Mutating a nanobody against a DUF995 domain-containing protein

The target is a DUF995 domain-containing protein from Paracoccaceae, or possibly one domain of it.

Target sequence: MKRRYLTMILVLPGHALAEKQLSPGEFEELVSGKTLYFEQNGSPYGAERYRYGRQSTWQYTDGSCVEGQWYAIEDTICFIYENSPFSPQCWIFTNRDGDYFARTVGTQEGAASELIVSREDNEPLDCPGPDLGV

Starting nanobody: QVQLQESGGGVVGPGGSLRLACAFSGRTSRILVVAWFRQTPGEERDFVAAITLAFGTTSYGDFVEGRFTITRDNAKNTVNLQMNFLKPEDTADYYCAASVVGSSGPEYDYWGQGTQVTVSS

This is the structural model for those sequences.
Amino acid sequence: MKRRYLTMILVLPGHALAEKQLSPGEFEELVSGKTLYFEQNGSPYGAERYRYGRQSTWQYTDGSCVEGQWYAIEDTICFIYENSPFSPQCWIFTNRDGDYFARTVGTQEGAASELIVSREDNEPLDCPGPDLGV
Amino acid sequence: QVQLQESGGGVVGPGGSLRLACAFSGRTSRILVVAWFRQTPGEERDFVAAITLAFGTTSYGDFVEGRFTITRDNAKNTVNLQMNFLKPEDTADYYCAASVVGSSGPEYDYWGQGTQVTVSS
């Protein structure tokens, strides 16, 4: 029962196919010109507006926004935000059965911290503008 | 999986200049931020400067007061620290450090062995 226990817990017969990690090109194609809305465990987590030139805007659940940029390291997608420029955030984006997910490096598929893209549109974010003068 | 090696330390008179280099090898594509710290015996490390490899954004410790400039050369896998107008207070061991993708521990995952800078009065 020794090896089968480790395998059977992680990979059950008839389980859905393993996730497919997006390449940087696939990620860019997914997000280009769009706003993606993320949920964690069925609750709103935040939204990201993607603009040309790999610029982005993140909106927290309290409605506040921060400007950022993204880039790829191997197949991971890293974001640098103006409010924390020396703490880049790197994510694995995946496709699982036609749905898109994001998780931090080192976490498992389906972990409680995993995000799902719950919807997308082409609308700009409705950001308050005290720091931007808007 | 990333190795850092400092060079360029030495002895210089007050008001002089030195250029330190940090060469990184191994899985260098995973490096996010490179920083310089300095330390004198019996004291904690002081932050000197940091640079992001993706976009070249820089930060400096307050004591730098515009005298040092951190730069990157991604093609050569190096980060440099140009130190001008050196003072005796700048005498220390200088260490480069790097953070990498996937770290959940201390802010910097890898450290070099250090290079000594001595500013003789």

Every structure and every effect on binding described here is a computed prediction, not a measurement.

The first round tries F55W in the nanobody's CDR2 loop (numbering is sequential along each chain). Against the baseline, meaning the best design so far, the variant ranks far lower for predicted binding. Phe55 rests against the target's Gln69, Tyr71 and Ile80, all on strands, but with tryptophan there the nanobody cannot be placed reliably. The larger double ring may not fit where a phenyl ring does. The starting design remains the baseline.

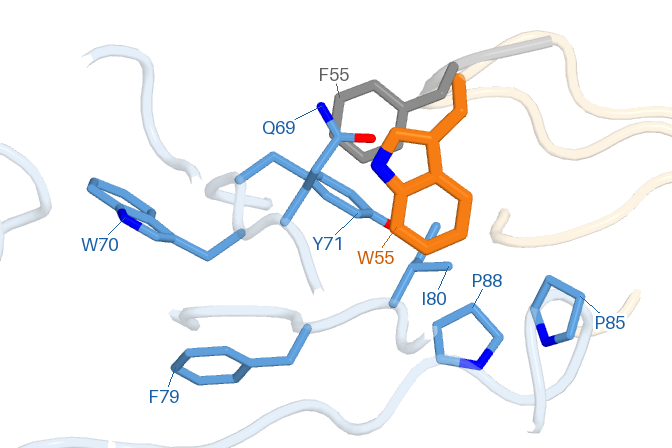
F55W overlaid on the baseline pose, with the old side chain in gray, the new one in orange, and target residues including Gln69, Tyr71 and Ile80 in blue. Here and below, any dashes link polar atoms that lie close in one sampled model; the discussion ignores those that don't recur across predictions.

If A54P is made next door, the nanobody is predicted to bind worse. Ala54 touches the target's Tyr71, while the proline variant's position on the target is uncertain. Proline restricts the backbone and removes an amide hydrogen, either of which could disturb this part of CDR2. Alanine stays.

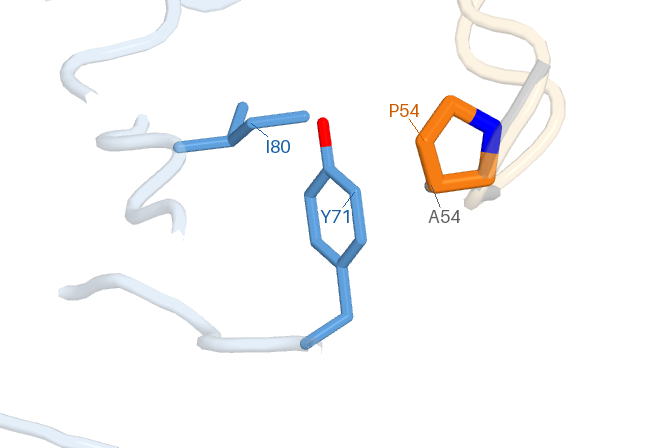
A54P beside the target's Tyr71 and Ile80.

If T57I were made, also in CDR2, predicted binding would improve. Thr57 contacts Phe86 in a target loop, and isoleucine reaches both Phe86 and its neighbor Pro85. Isoleucine keeps threonine's branched shape but replaces the hydroxyl with an ethyl group, which plausibly suits these nonpolar rings. T57I joins the baseline.

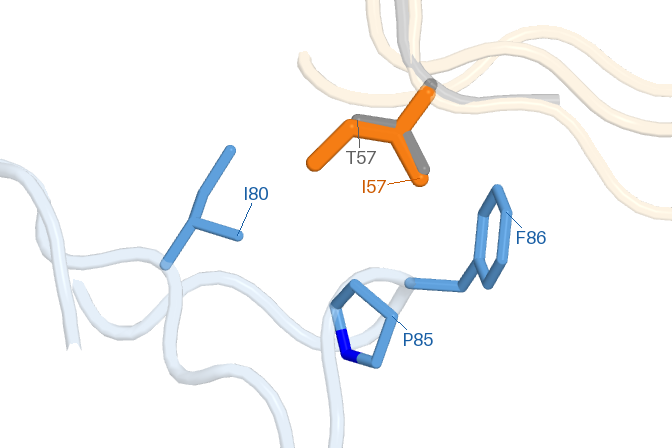
T57I with the target's Ile80, Pro85 and Phe86.

The next CDR2 variant, A50T, is predicted to be strongly affinity-lowering. Ala50 sets its methyl group against the target's Phe86, and the threonine version yields no dependable model of the complex. There seems to be little room for a larger, partly polar side chain on this side of the ring, so Ala50 is kept.

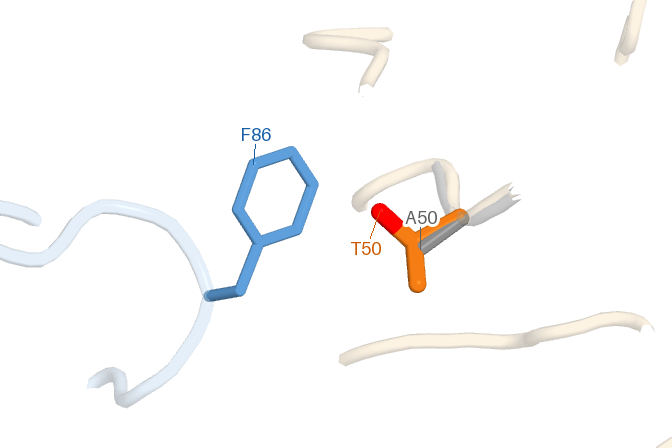
A50T overlaid on the baseline pose, next to the target's Phe86.

With L53M applied, binding is expected to be enhanced. Neither leucine nor methionine at this CDR2 position touches the target consistently, so the contacts do not explain the gain. An indirect effect on the loop's shape is possible, though only a guess. The baseline now carries L53M and T57I.

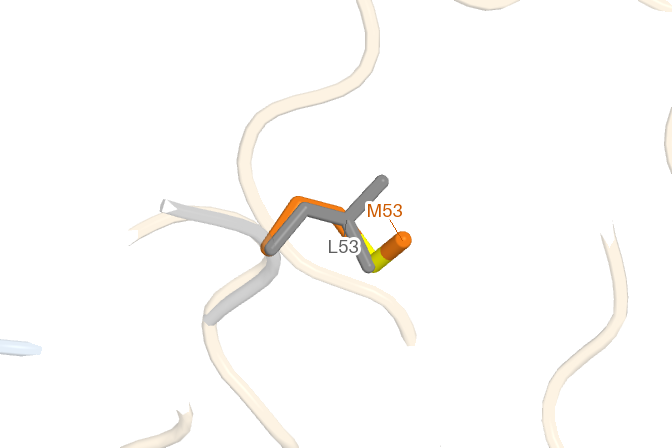
L53M, with no target residue near enough to be drawn.

Compared with that baseline, the T52E variant ranks about equally for predicted binding. Thr52, in CDR2, lies against the target's Phe86, and glutamate keeps that contact while also reaching Ile80. Its methylene groups may stand in for threonine's nonpolar surface, but the added contact brings no clear benefit. The baseline keeps threonine.

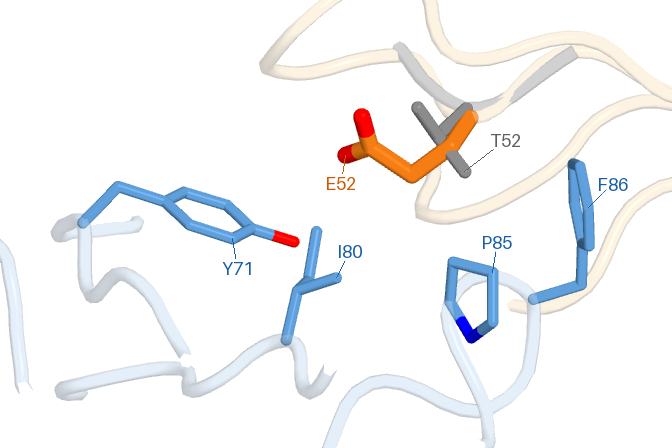
T52E among the target's Tyr71, Ile80, Pro85 and Phe86.

If F55A is made, the nanobody is expected to bind far worse. Where the CDR2 phenylalanine meets the target's Gln69, Tyr71 and Ile80, alanine loses Tyr71 and only grazes the others. A methyl group apparently cannot cover the surface that the aromatic ring does, and the mutation is dropped.

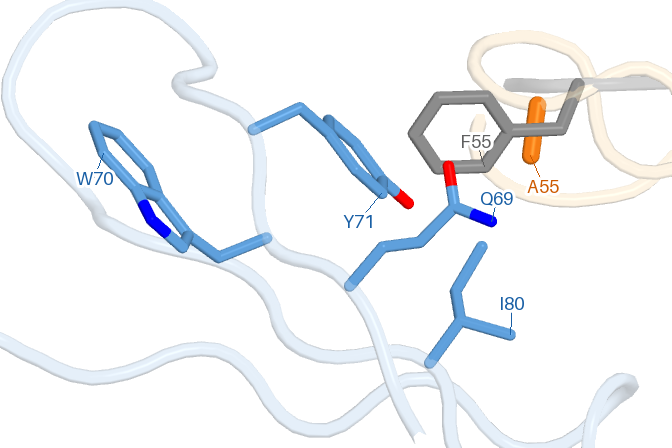
F55A facing the target's Gln69, Trp70, Tyr71 and Ile80.

Were V101Y made in CDR3, modelled binding would be severely compromised. Val101 sits in a hydrophobic patch formed by the target's Ile73, Cys90 and Val105. Tyrosine keeps those contacts, adds Thr76 and forms a hydrogen bond to Glu74, so the contacts alone do not account for the loss. Fitting the bulky ring may strain the rest of the interface. Touching more of the target does not guarantee a better prediction, and valine stays.

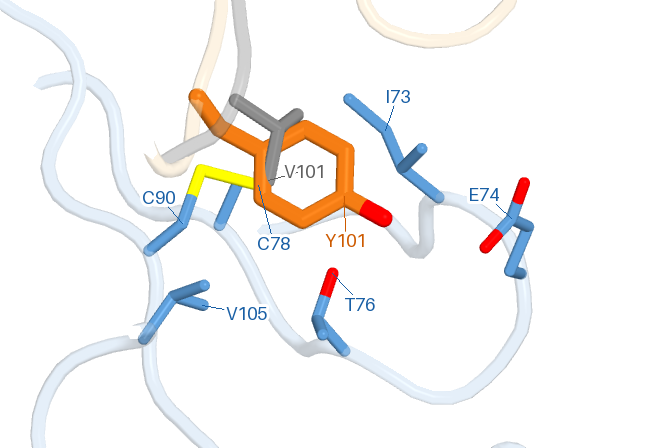
V101Y with target residues including Ile73, Glu74, Thr76, Cys90 and Val105.

Variant V101I is predicted to be roughly affinity-preserving. Isoleucine meets the same target residues as valine: Ile73, Cys90 and Val105. Taken with the tyrosine result, this suggests that the patch accepts a compact, branched aliphatic side chain and gains nothing from an extra carbon. The baseline is unchanged.

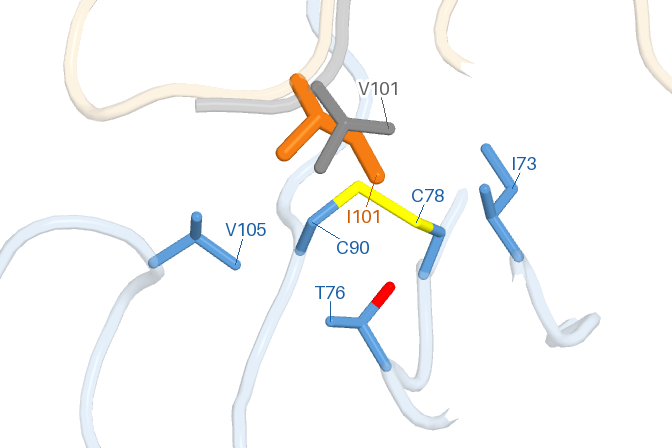
V101I with target residues including Ile73, Cys90 and Val105.

With L32E applied in CDR1, predicted binding is sharply reduced. In the baseline, Leu32 leans on the target's Pro88 and Cys90, whereas the glutamate variant settles into no convincing arrangement. A carboxylate is costly to remove from water, and these largely nonpolar partners probably offer little in return. Leucine is retained.

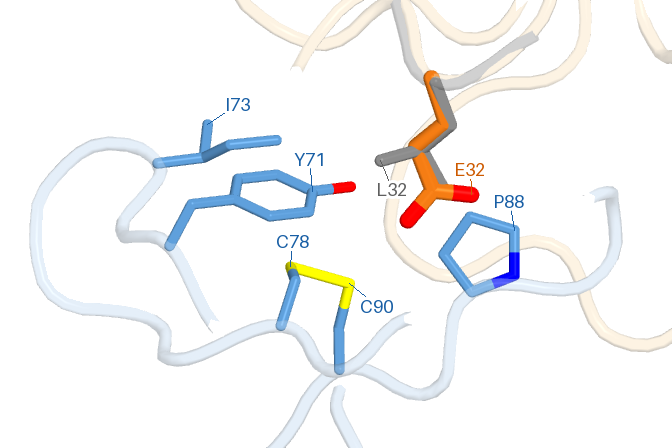
L32E near the target's Ile73, Cys78, Pro88 and Cys90.

Set against the baseline, the L32I variant ranks far lower for computed binding. Isoleucine holds on to the target's Pro88 but loses leucine's contact with Cys90. The two side chains have the same atoms, but isoleucine branches closer to the backbone. Shape therefore seems to matter here as well as hydrophobicity, and the mutation is set aside.

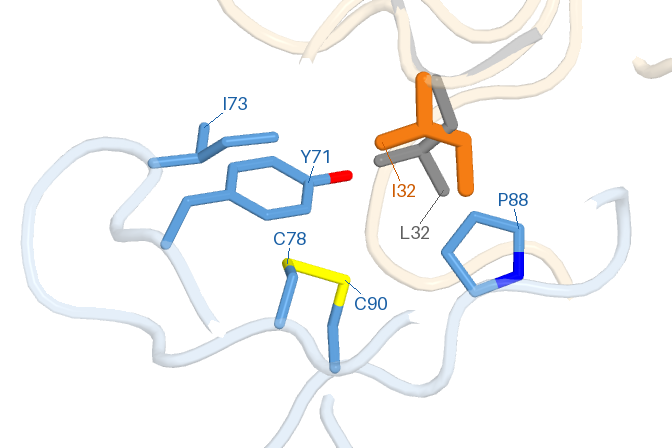
L32I beside target residues including Pro88 and Cys90.

If T52S is made in CDR2, the nanobody is predicted to bind much worse. Threonine sits against the target's Phe86, while serine only brushes Ile80, Pro85 and Phe86. Serine keeps the hydroxyl and lacks the methyl group. Since glutamate is tolerated here, the likely requirement is enough side-chain carbon to reach the target's nonpolar surface. Thr52 stays.

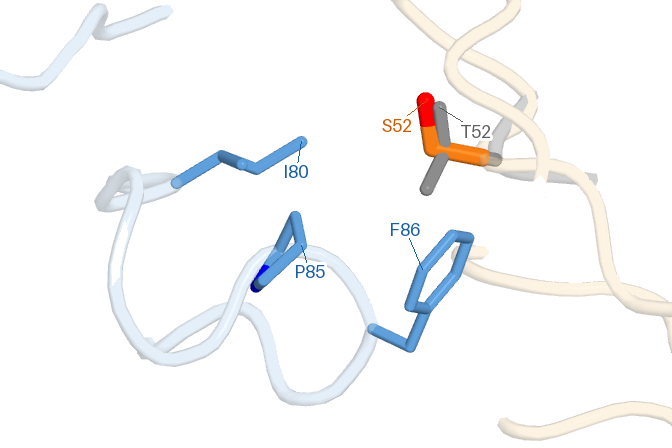
T52S with the target's Ile80, Pro85 and Phe86.

If F55S were made, predicted binding would be greatly weakened. Like alanine, serine at this CDR2 position gives up phenylalanine's contact with the target's Tyr71 and only skims Gln69 and Ile80. A small polar group appears to be no substitute for the ring, so the baseline holds.

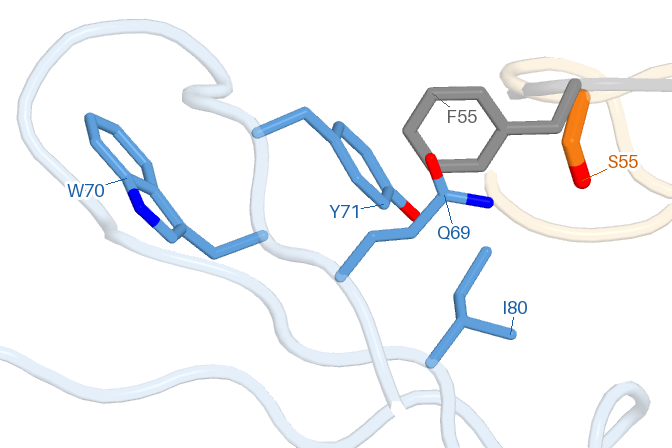
F55S opposite the target's Gln69, Trp70, Tyr71 and Ile80.

Variant L32K is computed to be strongly affinity-lowering. Leucine's contacts with the target's Pro88 and Cys90 give way to a complex too uncertain to interpret. Lysine has a long hydrocarbon stem, but it is unbranched and ends in a charge. With glutamate also faring badly, this CDR1 site seems to welcome neither sign of charge, and leucine remains.

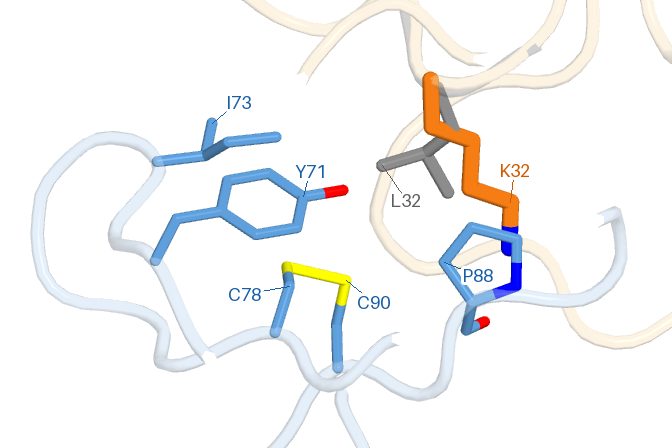
L32K overlaid on the baseline pose, near the target's Ile73, Pro88 and Cys90.

With F55D applied, binding is expected to fall steeply. The CDR2 ring that covers the target's Gln69, Tyr71 and Ile80 is gone, and no trustworthy placement of the nanobody emerges. Aspartate probably combines two problems, being too short to fill the space and bringing a charge to a largely nonpolar surface. Phe55 is kept.

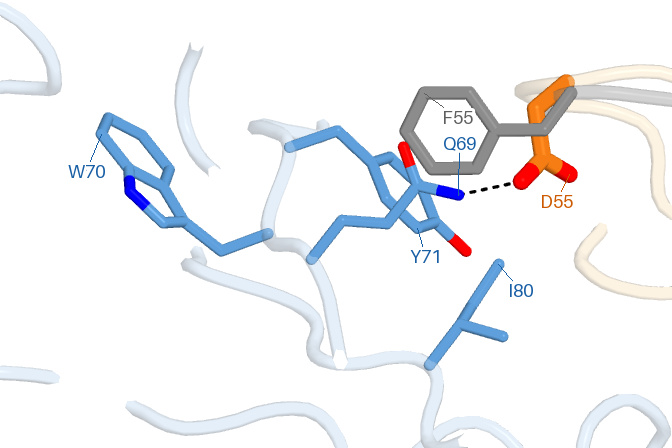
F55D with the target's Gln69, Trp70, Tyr71 and Ile80.

Benchmarked against the baseline, the L32P variant ranks far lower for predicted binding. Leucine reaches the target's Pro88 and Cys90, but the proline variant has no well-defined position on the target. Proline's ring folds back onto its own backbone, so it likely lacks leucine's reach and may also bend CDR1. It is not carried forward.

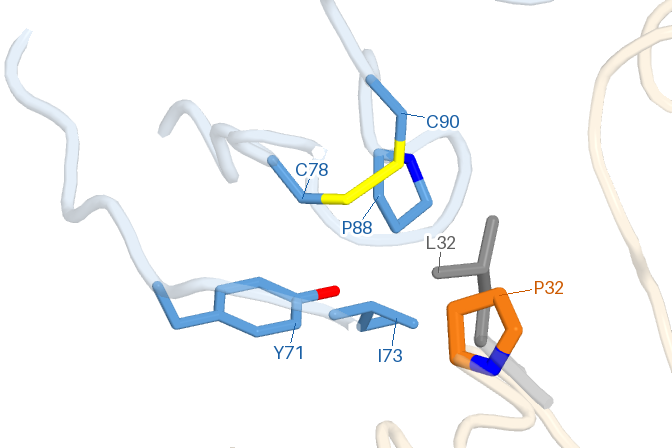
L32P overlaid on the baseline pose, with target residues including Pro88 and Cys90.

If S59G is made in CDR2, the nanobody is predicted to bind better. Ser59 contacts the target's Phe86, while glycine, with no side chain, hardly meets it. Added contact at this position is therefore not the explanation. Removing serine may give the ring more room, take a hydroxyl away from it or let the nanobody's backbone adjust. S59G joins the baseline.

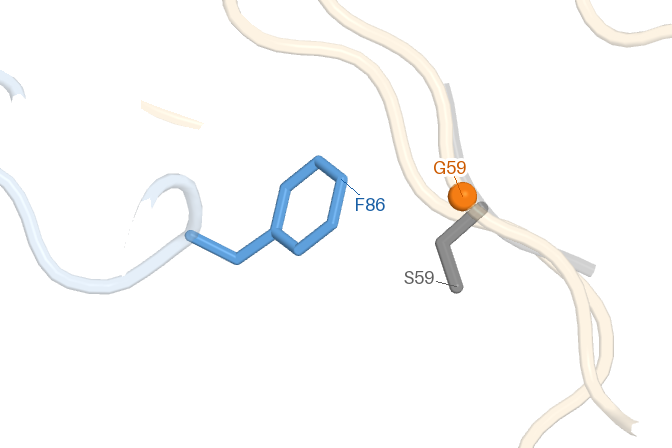
S59G next to the target's Phe86.

The best design overall combines L53M, T57I and S59G, all in CDR2. It ranks far above the starting nanobody for predicted binding, and its interface is modelled with confidence.

Final nanobody: QVQLQESGGGVVGPGGSLRLACAFSGRTSRILVVAWFRQTPGEERDFVAAITMAFGITGYGDFVEGRFTITRDNAKNTVNLQMNFLKPEDTADYYCAASVVGSSGPEYDYWGQGTQVTVSS

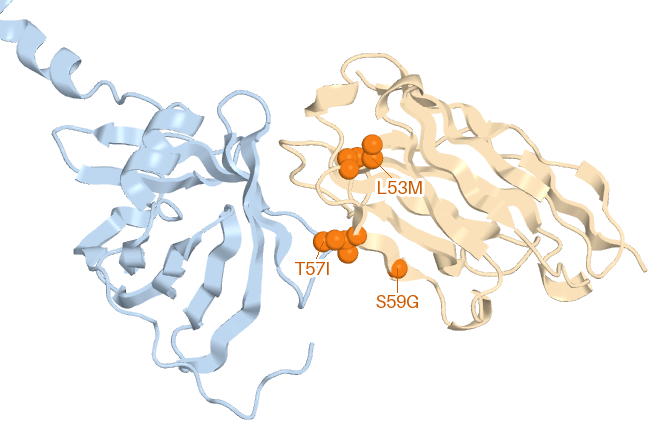
The whole final complex, with the target in pale blue, the nanobody in pale orange and the side chains that differ from the start as orange spheres.

The predictions favor a binder that covers a mostly hydrophobic surface with closely fitted side chains. Phe55 lies against the target's Gln69, Tyr71 and Ile80, and Leu32 against its Pro88 and Cys90. Neither tolerates any replacement tried, even a chemically similar one. Position 101 suits valine or isoleucine against the target's Ile73, Cys90 and Val105. The nanobody's Arg27 and Arg30 form salt bridges with the target's Glu74, and Val33 contacts the target's Phe86 and Pro88, though no round tests how much these contribute.

Around the target's Pro85 and Phe86, the preferred size depends on the position. The predictions favor small residues at nanobody positions 50 and 59, alanine and glycine respectively, and a side chain with more carbon than serine at 52, where threonine ends up touching the target's Ile80 as well as Phe86. They prefer nonpolar isoleucine at 57, which in the final design rests on the target's Pro85 alone, and methionine at 53, for reasons the contacts do not reveal.

The changes they disfavor are charges at 32 or 55, proline at 32 or 54, extra bulk such as threonine at 50, tryptophan at 55 or tyrosine at 101, and smaller side chains at 52 or 55. Against this target, predicted binding appears to depend more on how well each side chain fits than on how many residues it touches.